A binder for this site on an acetyltransferase from Vibrionales faces a mixed surface. Greasy leucine, methionine and valine side chains lie among serines, lysines and acidic residues, spread over helices and loops. Burying a nonpolar group is generally favorable, but burying a polar one strips away its water, and that cost has to be repaid.

The target sequence is: MTIVTRRALLVPYNDSLQSEFLMLNCCAINRAQMNGAHTVSSAKKLFEKVLNDRNIYAMAVLDSHTRDFIGHVFISDLDSQPELGYIFDKDYWGRGIASEVLQAFFPKAVRDLNLDRVLATANVGHEPSVRILQKLGFKLNAHKKDTFGPYDEYLFTSDVVEAQPLLVGNLA

The starting design is a 68-residue minibinder: DLNDVLKSKADRKFFFDLFIAADDRLLSKDQAREIFRSYLASGNLGLTEEEFAEVERSFERELKDIFA

All structures and changes in binding described here are computed, not measured. Each mutant is made from the best design so far, the incumbent, and compared with it. The first incumbent is the starting design, which cannot be placed on the target with confidence.

Problem: What happens on changing asparagine 3 to valine in the binder's opening loop and phenylalanine 19 to leucine in helix 1?

Solution: Predicted binding is about the same. Neither design has a reliable pose, so there are no contacts to compare, and the incumbent stays.

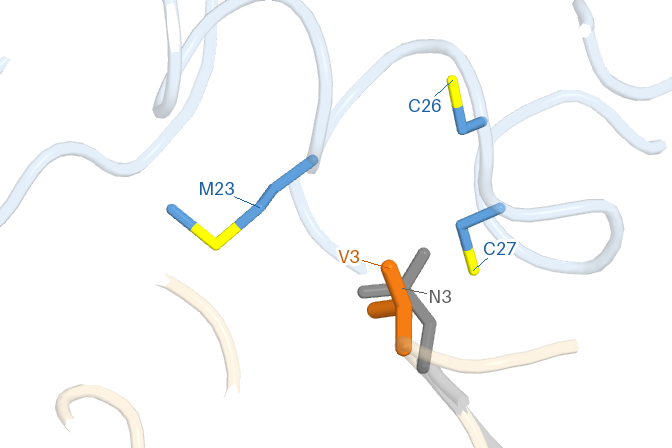
Asparagine 3 to valine, with the old side chain gray, the new one orange, and target Met23, Cys26 and Cys27 blue. The close-ups each come from a single predicted structure, whose polar contacts are dashed; the discussion ignores those that don't recur across predictions.

Problem: What about phenylalanine 14 to tyrosine, in helix 1?

Solution: The edit is predicted to be harmless but no help, and is not kept. The ring gains a hydroxyl, and the binder's placement remains uncertain.

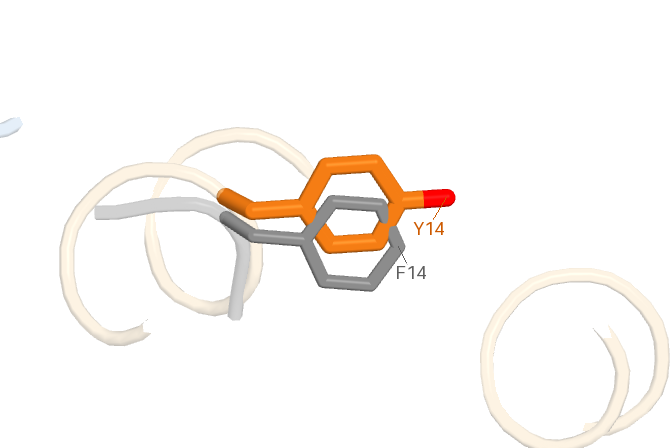
Phenylalanine 14 to tyrosine, with no target residue near enough to draw.

Problem: How does the opening loop respond to leucine 2 to isoleucine with asparagine 3 to valine?

Solution: Predicted binding hardly moves. Two adjacent beta-branched residues bring no settled pose, and both edits are dropped.

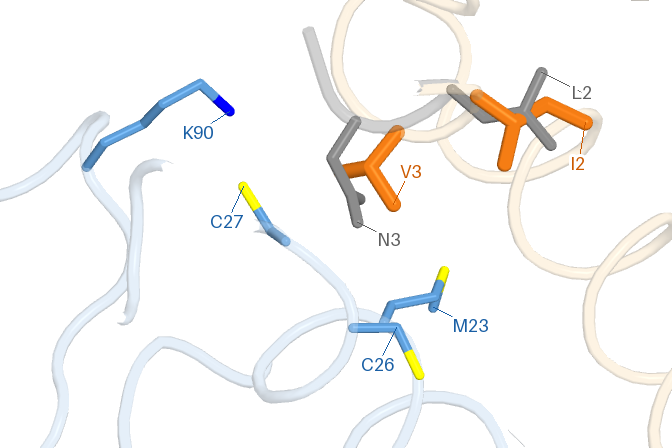
Leucine 2 to isoleucine and asparagine 3 to valine, with target Met23, Cys26, Cys27 and Lys90.

Problem: What comes of asparagine 3 to serine in the loop and aspartate 17 to threonine in helix 1?

Solution: The pair is predicted to be neutral. With new hydroxyls and one less negative charge, the binder still has no clear position, and the incumbent stands.

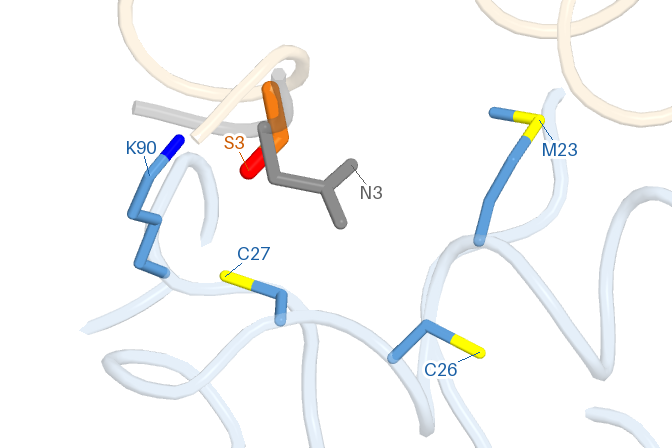
Asparagine 3 to serine, with target Met23, Cys26, Cys27 and Lys90.

Problem: What does asparagine 3 to valine do alone?

Solution: Predicted binding is weaker, and the edit is set aside. With no trustworthy pose before or after, contacts cannot say why.

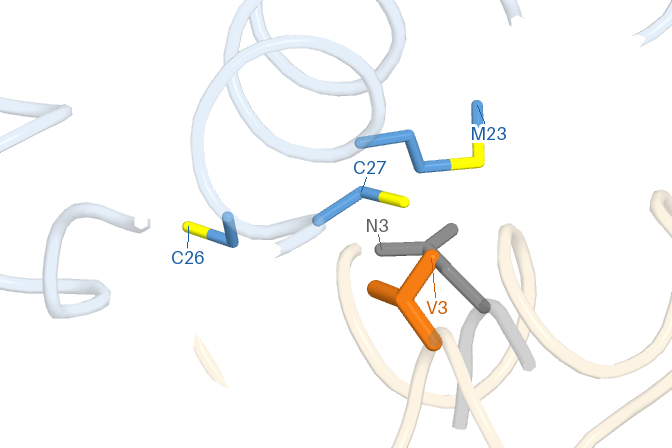
Asparagine 3 to valine, with target Met23, Cys26 and Cys27.

Problem: What if helix 1 takes phenylalanine 16 to isoleucine and aspartate 23 to histidine?

Solution: This mutant is predicted to bind more tightly and becomes the incumbent. A confident pose appears, with binder Ile16 against target Ser19, Leu22 and Met23, and binder His23 against target Ser41 and Lys44. A compact branched side chain may fit that largely greasy patch better than a ring, though the two edits cannot be credited separately.

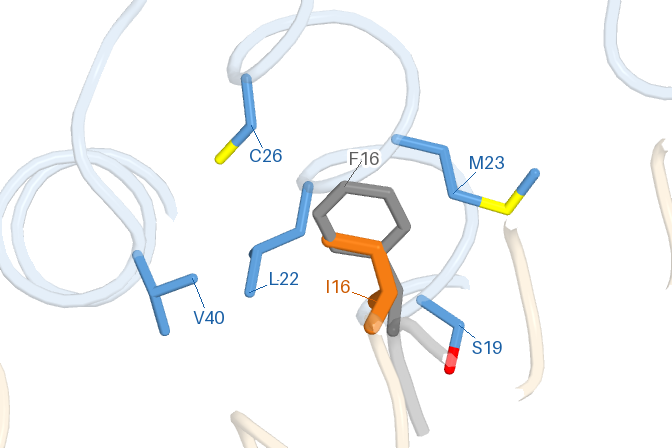
Phenylalanine 16 to isoleucine, with target Ser19, Leu22, Met23, Cys26 and Val40.

Problem: How does asparagine 3 to valine fare now, alongside glutamate 49 to proline in helix 3?

Solution: Predicted binding is stronger, and both edits are kept. Binder Asn3 touches target Cys27 and hydrogen-bonds to the backbone of Cys26, whereas Val3 rests against both cysteines. Binder Asp4 also picks up target Cys27, and binder Ile16 reaches target Cys26. Position 49 has no lasting contact either way. Valine may suit these nonpolar neighbors now that the binder has a defined pose, but proline could contribute through the fold.

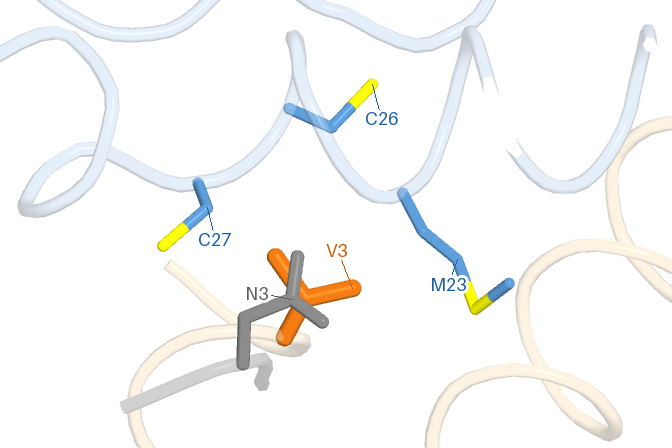
Asparagine 3 to valine, shown with target Met23, Cys26 and Cys27.

Problem: What is the effect of isoleucine 16 to tyrosine, in helix 1?

Solution: It is predicted to be very harmful, so isoleucine stays. Binder Ile16 nestles among target Ser19, Leu22, Met23 and Cys26, while the mutant cannot be placed reliably. Designs with phenylalanine here also lack a clear pose, suggesting too little room for an aromatic ring.

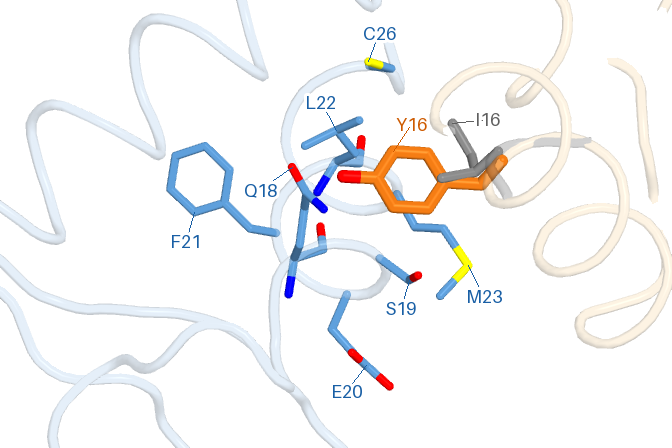
Isoleucine 16 to tyrosine, laid onto the incumbent's pose, with target residues including Ser19, Leu22, Met23 and Cys26.

Problem: What follows from valine 3 to alanine in the loop and isoleucine 66 to valine in helix 3?

Solution: The mutant is predicted to bind more weakly and is discarded. Binder Ala3 keeps target Cys27 but loses Cys26, and binder Asp4 lets go of target Cys27 and Ala28, including a backbone hydrogen bond to the latter. Binder Val66 still meets target Val40, and binder Asp65 gains a hydrogen bond to target Thr39. A loosened loop is a plausible cause, although neither edit is isolated.

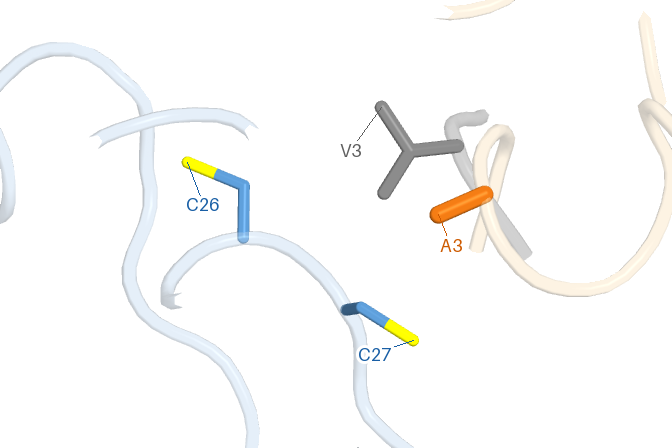
Valine 3 to alanine, with target Cys26 and Cys27.

Problem: How do isoleucine 20 to leucine and histidine 23 to asparagine fare in helix 1?

Solution: Predicted binding is far weaker, and the incumbent holds. Binder Leu20 retains target Gln18 and Leu22 and adds Lys44, but binder Asn23 only grazes target Ser41 and Lys44, where histidine sits snugly. Binder Ile66 also loses target Val40. Losing the ring's broad surface may matter, as may the altered branching at position 20.

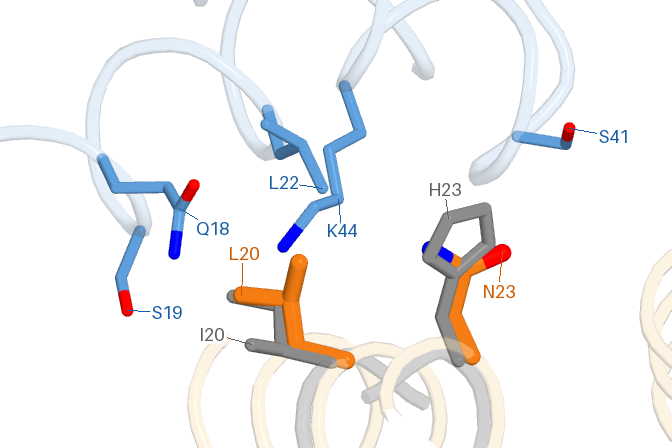
Isoleucine 20 to leucine and histidine 23 to asparagine, with target Gln18, Ser19, Leu22, Ser41 and Lys44.

Problem: What about arginine 12 to aspartate with lysine 13 to isoleucine, both in helix 1?

Solution: Together they are predicted to be harmful, and neither is kept. In the incumbent, Arg12 lies near the like charge of target Lys90, and Lys13 leans on target Met23. The mutant sits differently, its Asp12 without a steady partner and its Ile13 just brushing target Thr39. An acid might seem a match for target Lys90, but that lysine is flanked by Asp89 and Asp91, which could repel it. The shifted pose leaves the cause open.

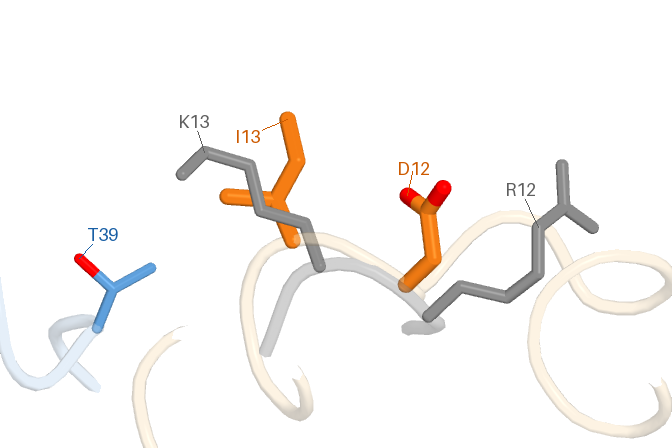
Arginine 12 to aspartate and lysine 13 to isoleucine, with the old binder laid onto the new pose and target Thr39 drawn.

Problem: What happens when helix 1 takes arginine 12 to tryptophan and phenylalanine 19 to isoleucine?

Solution: This mutant is predicted to bind far more weakly and is dropped. The incumbent holds Arg12 near target Lys90 and Phe19 against target Val40, but no dependable pose survives the edits. Tryptophan's bulk or isoleucine's shape could be responsible.

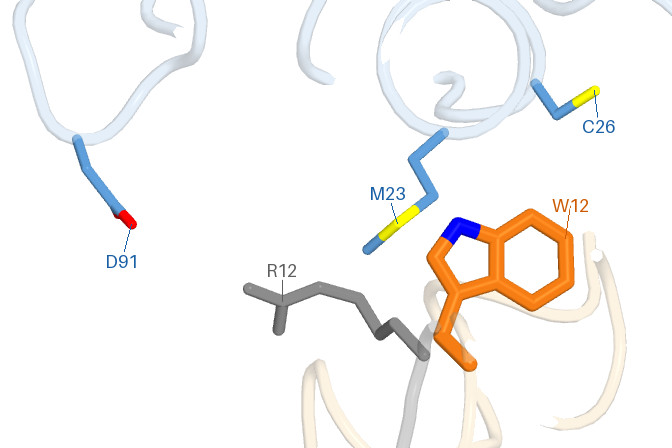
Arginine 12 to tryptophan, with target Met23, Cys26 and Asp91.

Problem: What do lysine 13 to methionine in helix 1 and glutamate 62 to methionine in helix 3 bring?

Solution: Predicted binding is weaker, so the incumbent remains. Its Lys13 touches target Met23, while its Glu62 lies against target Thr39 and Val40 and hydrogen-bonds to that valine's backbone. In the mutant the pose changes, and neither methionine holds a contact. Methionine cannot replace a carboxylate's hydrogen bond, which may explain part of the loss.

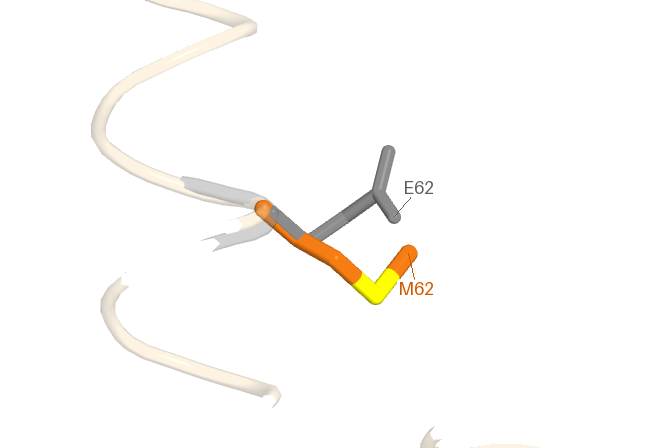
Glutamate 62 to methionine, with the old binder laid onto the new pose and no target residue near enough to draw.

Problem: How does isoleucine 66 to tyrosine fare in helix 3?

Solution: The edit is predicted to be very harmful and is rejected. Binder Ile66 rests on target Val40, whereas tyrosine leaves the whole placement uncertain. Its long, polar-tipped ring is probably hard to accommodate there.

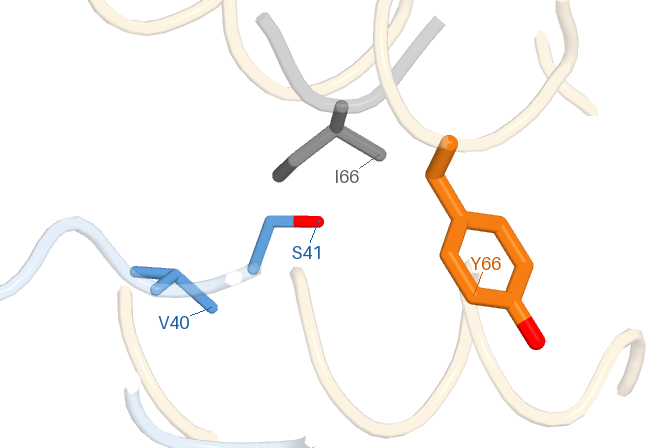
Isoleucine 66 to tyrosine, with target Val40 and Ser41.

Problem: What does arginine 12 to glutamine do in helix 1?

Solution: It is predicted to be helpful and joins the incumbent. The positive charge of Arg12 near target Lys90 gives way to a neutral side chain that skims target Met23. Binder Lys9 now settles against that methionine and forms a salt bridge with target Asp89, though it too approaches Lys90. The gain plausibly comes from trading an unfavorably placed charge for one with an acidic partner.

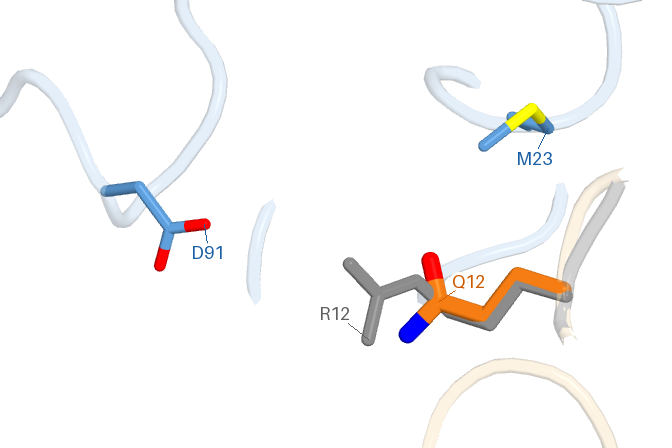
Arginine 12 to glutamine, with target Met23 and Asp91.

Problem: What about aspartate 1 to leucine, at the tip of the opening loop?

Solution: Predicted binding is stronger, and leucine is carried forward. Binder Asp1 has no consistent contact, while Leu1 lightly touches target Cys26 and Ala28. A nonpolar residue may suit those neighbors, but such faint contact is only a partial explanation.

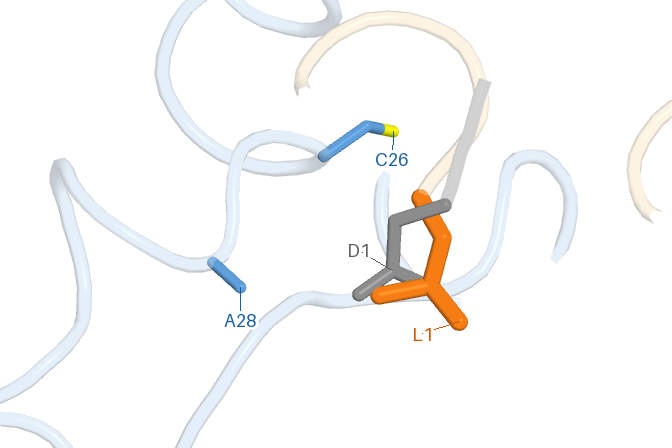
Aspartate 1 to leucine, with target Cys26 and Ala28.

Problem: What comes of phenylalanine 19 to leucine in helix 1 with arginine 61 to alanine in helix 3?

Solution: The mutant is predicted to bind more tightly and takes over as incumbent. Binder Leu19 meets target Val40 as phenylalanine does, and position 61 has no stable contact in either design. Binder Ile16 loses target Ser19, and binder Ile66 loses target Val40, so the contacts do not explain the gain.

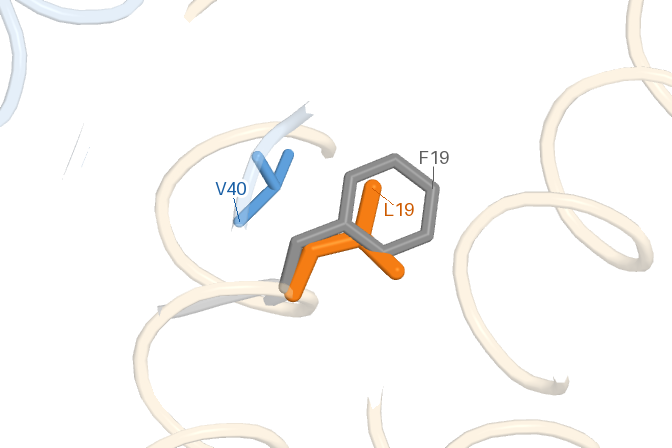
Phenylalanine 19 to leucine, with target Val40.

Problem: What is the effect of isoleucine 20 to aspartate, in helix 1?

Solution: Predicted binding is far weaker, and isoleucine stays. Binder Ile20 fits against target Gln18 and Leu22, while Asp20 holds on to neither. Binder Asp4 also loses a hydrogen bond to the backbone of target Ile29, and binder Lys9 no longer lies near target Lys90. A short, charged side chain is probably a poor cover for the target's leucine.

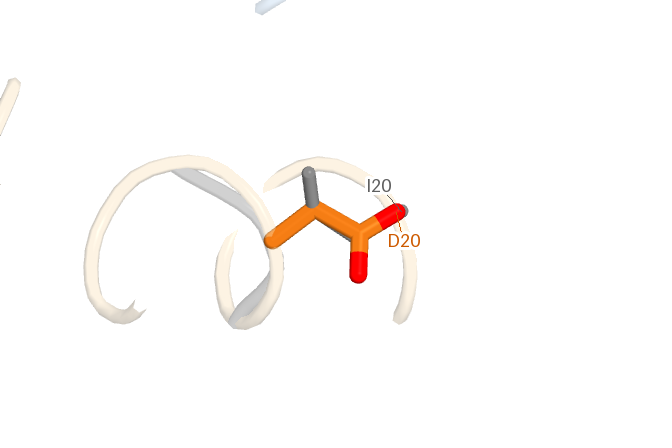
Isoleucine 20 to aspartate, with the old binder laid onto the new pose and no target residue close enough to draw.

The best design overall carries Leu1, Val3, Gln12, Ile16, Leu19, His23, Pro49 and Ala61. It has a confidently modelled interface and is predicted to bind far more tightly than the start.

Its sequence is: LLVDVLKSKADQKFFIDLLIAAHDRLLSKDQAREIFRSYLASGNLGLTPEEFAEVERSFEAELKDIFA

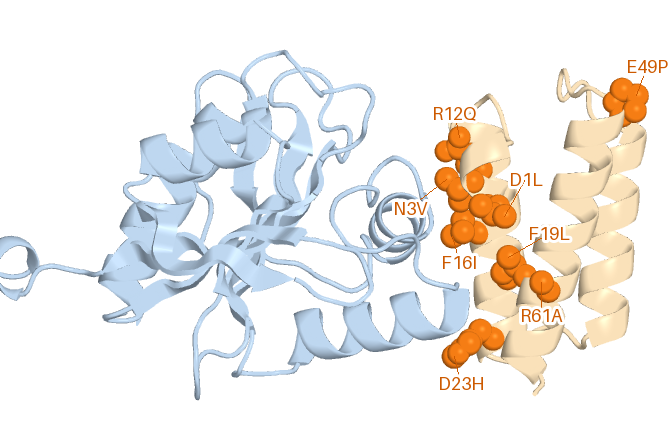
The final complex, with the target pale blue, the binder pale orange and the side chains that differ from the start as orange spheres.

Against this target, the predictions favor a helix with an aliphatic center: binder Ile16 on target Leu22, Met23 and Cys26, binder Ile20 on target Gln18 and Leu22, and binder Leu19 on target Val40. In the opening loop they favor nonpolar residues at positions 1 and 3, with Val3 covering the target's Cys26 and Cys27, while binder Asp4 hydrogen-bonds to the backbone of target Ala28 and Ile29.

Around that center, the modelled interface uses polar side chains with matching partners. Binder Lys9 pairs with target Asp89 and Asp91, and binder Asp24 with target Lys44. Binder Lys13 lies along target Ser19 and Met23, and binder His23 against target Ser41 and Lys44. The binder's Asp17, Glu62 and Asp65 hydrogen-bond to the target's Ser19, Val40 backbone and Ser41, respectively.

The predictions prefer glutamine to arginine at binder position 12, and argue most clearly against tyrosine at 16 or 66 and aspartate at 20. Less certainly, because those edits come in pairs, they also disfavor shrinking the binder's Val3 or His23 and making its Lys13 or Glu62 nonpolar.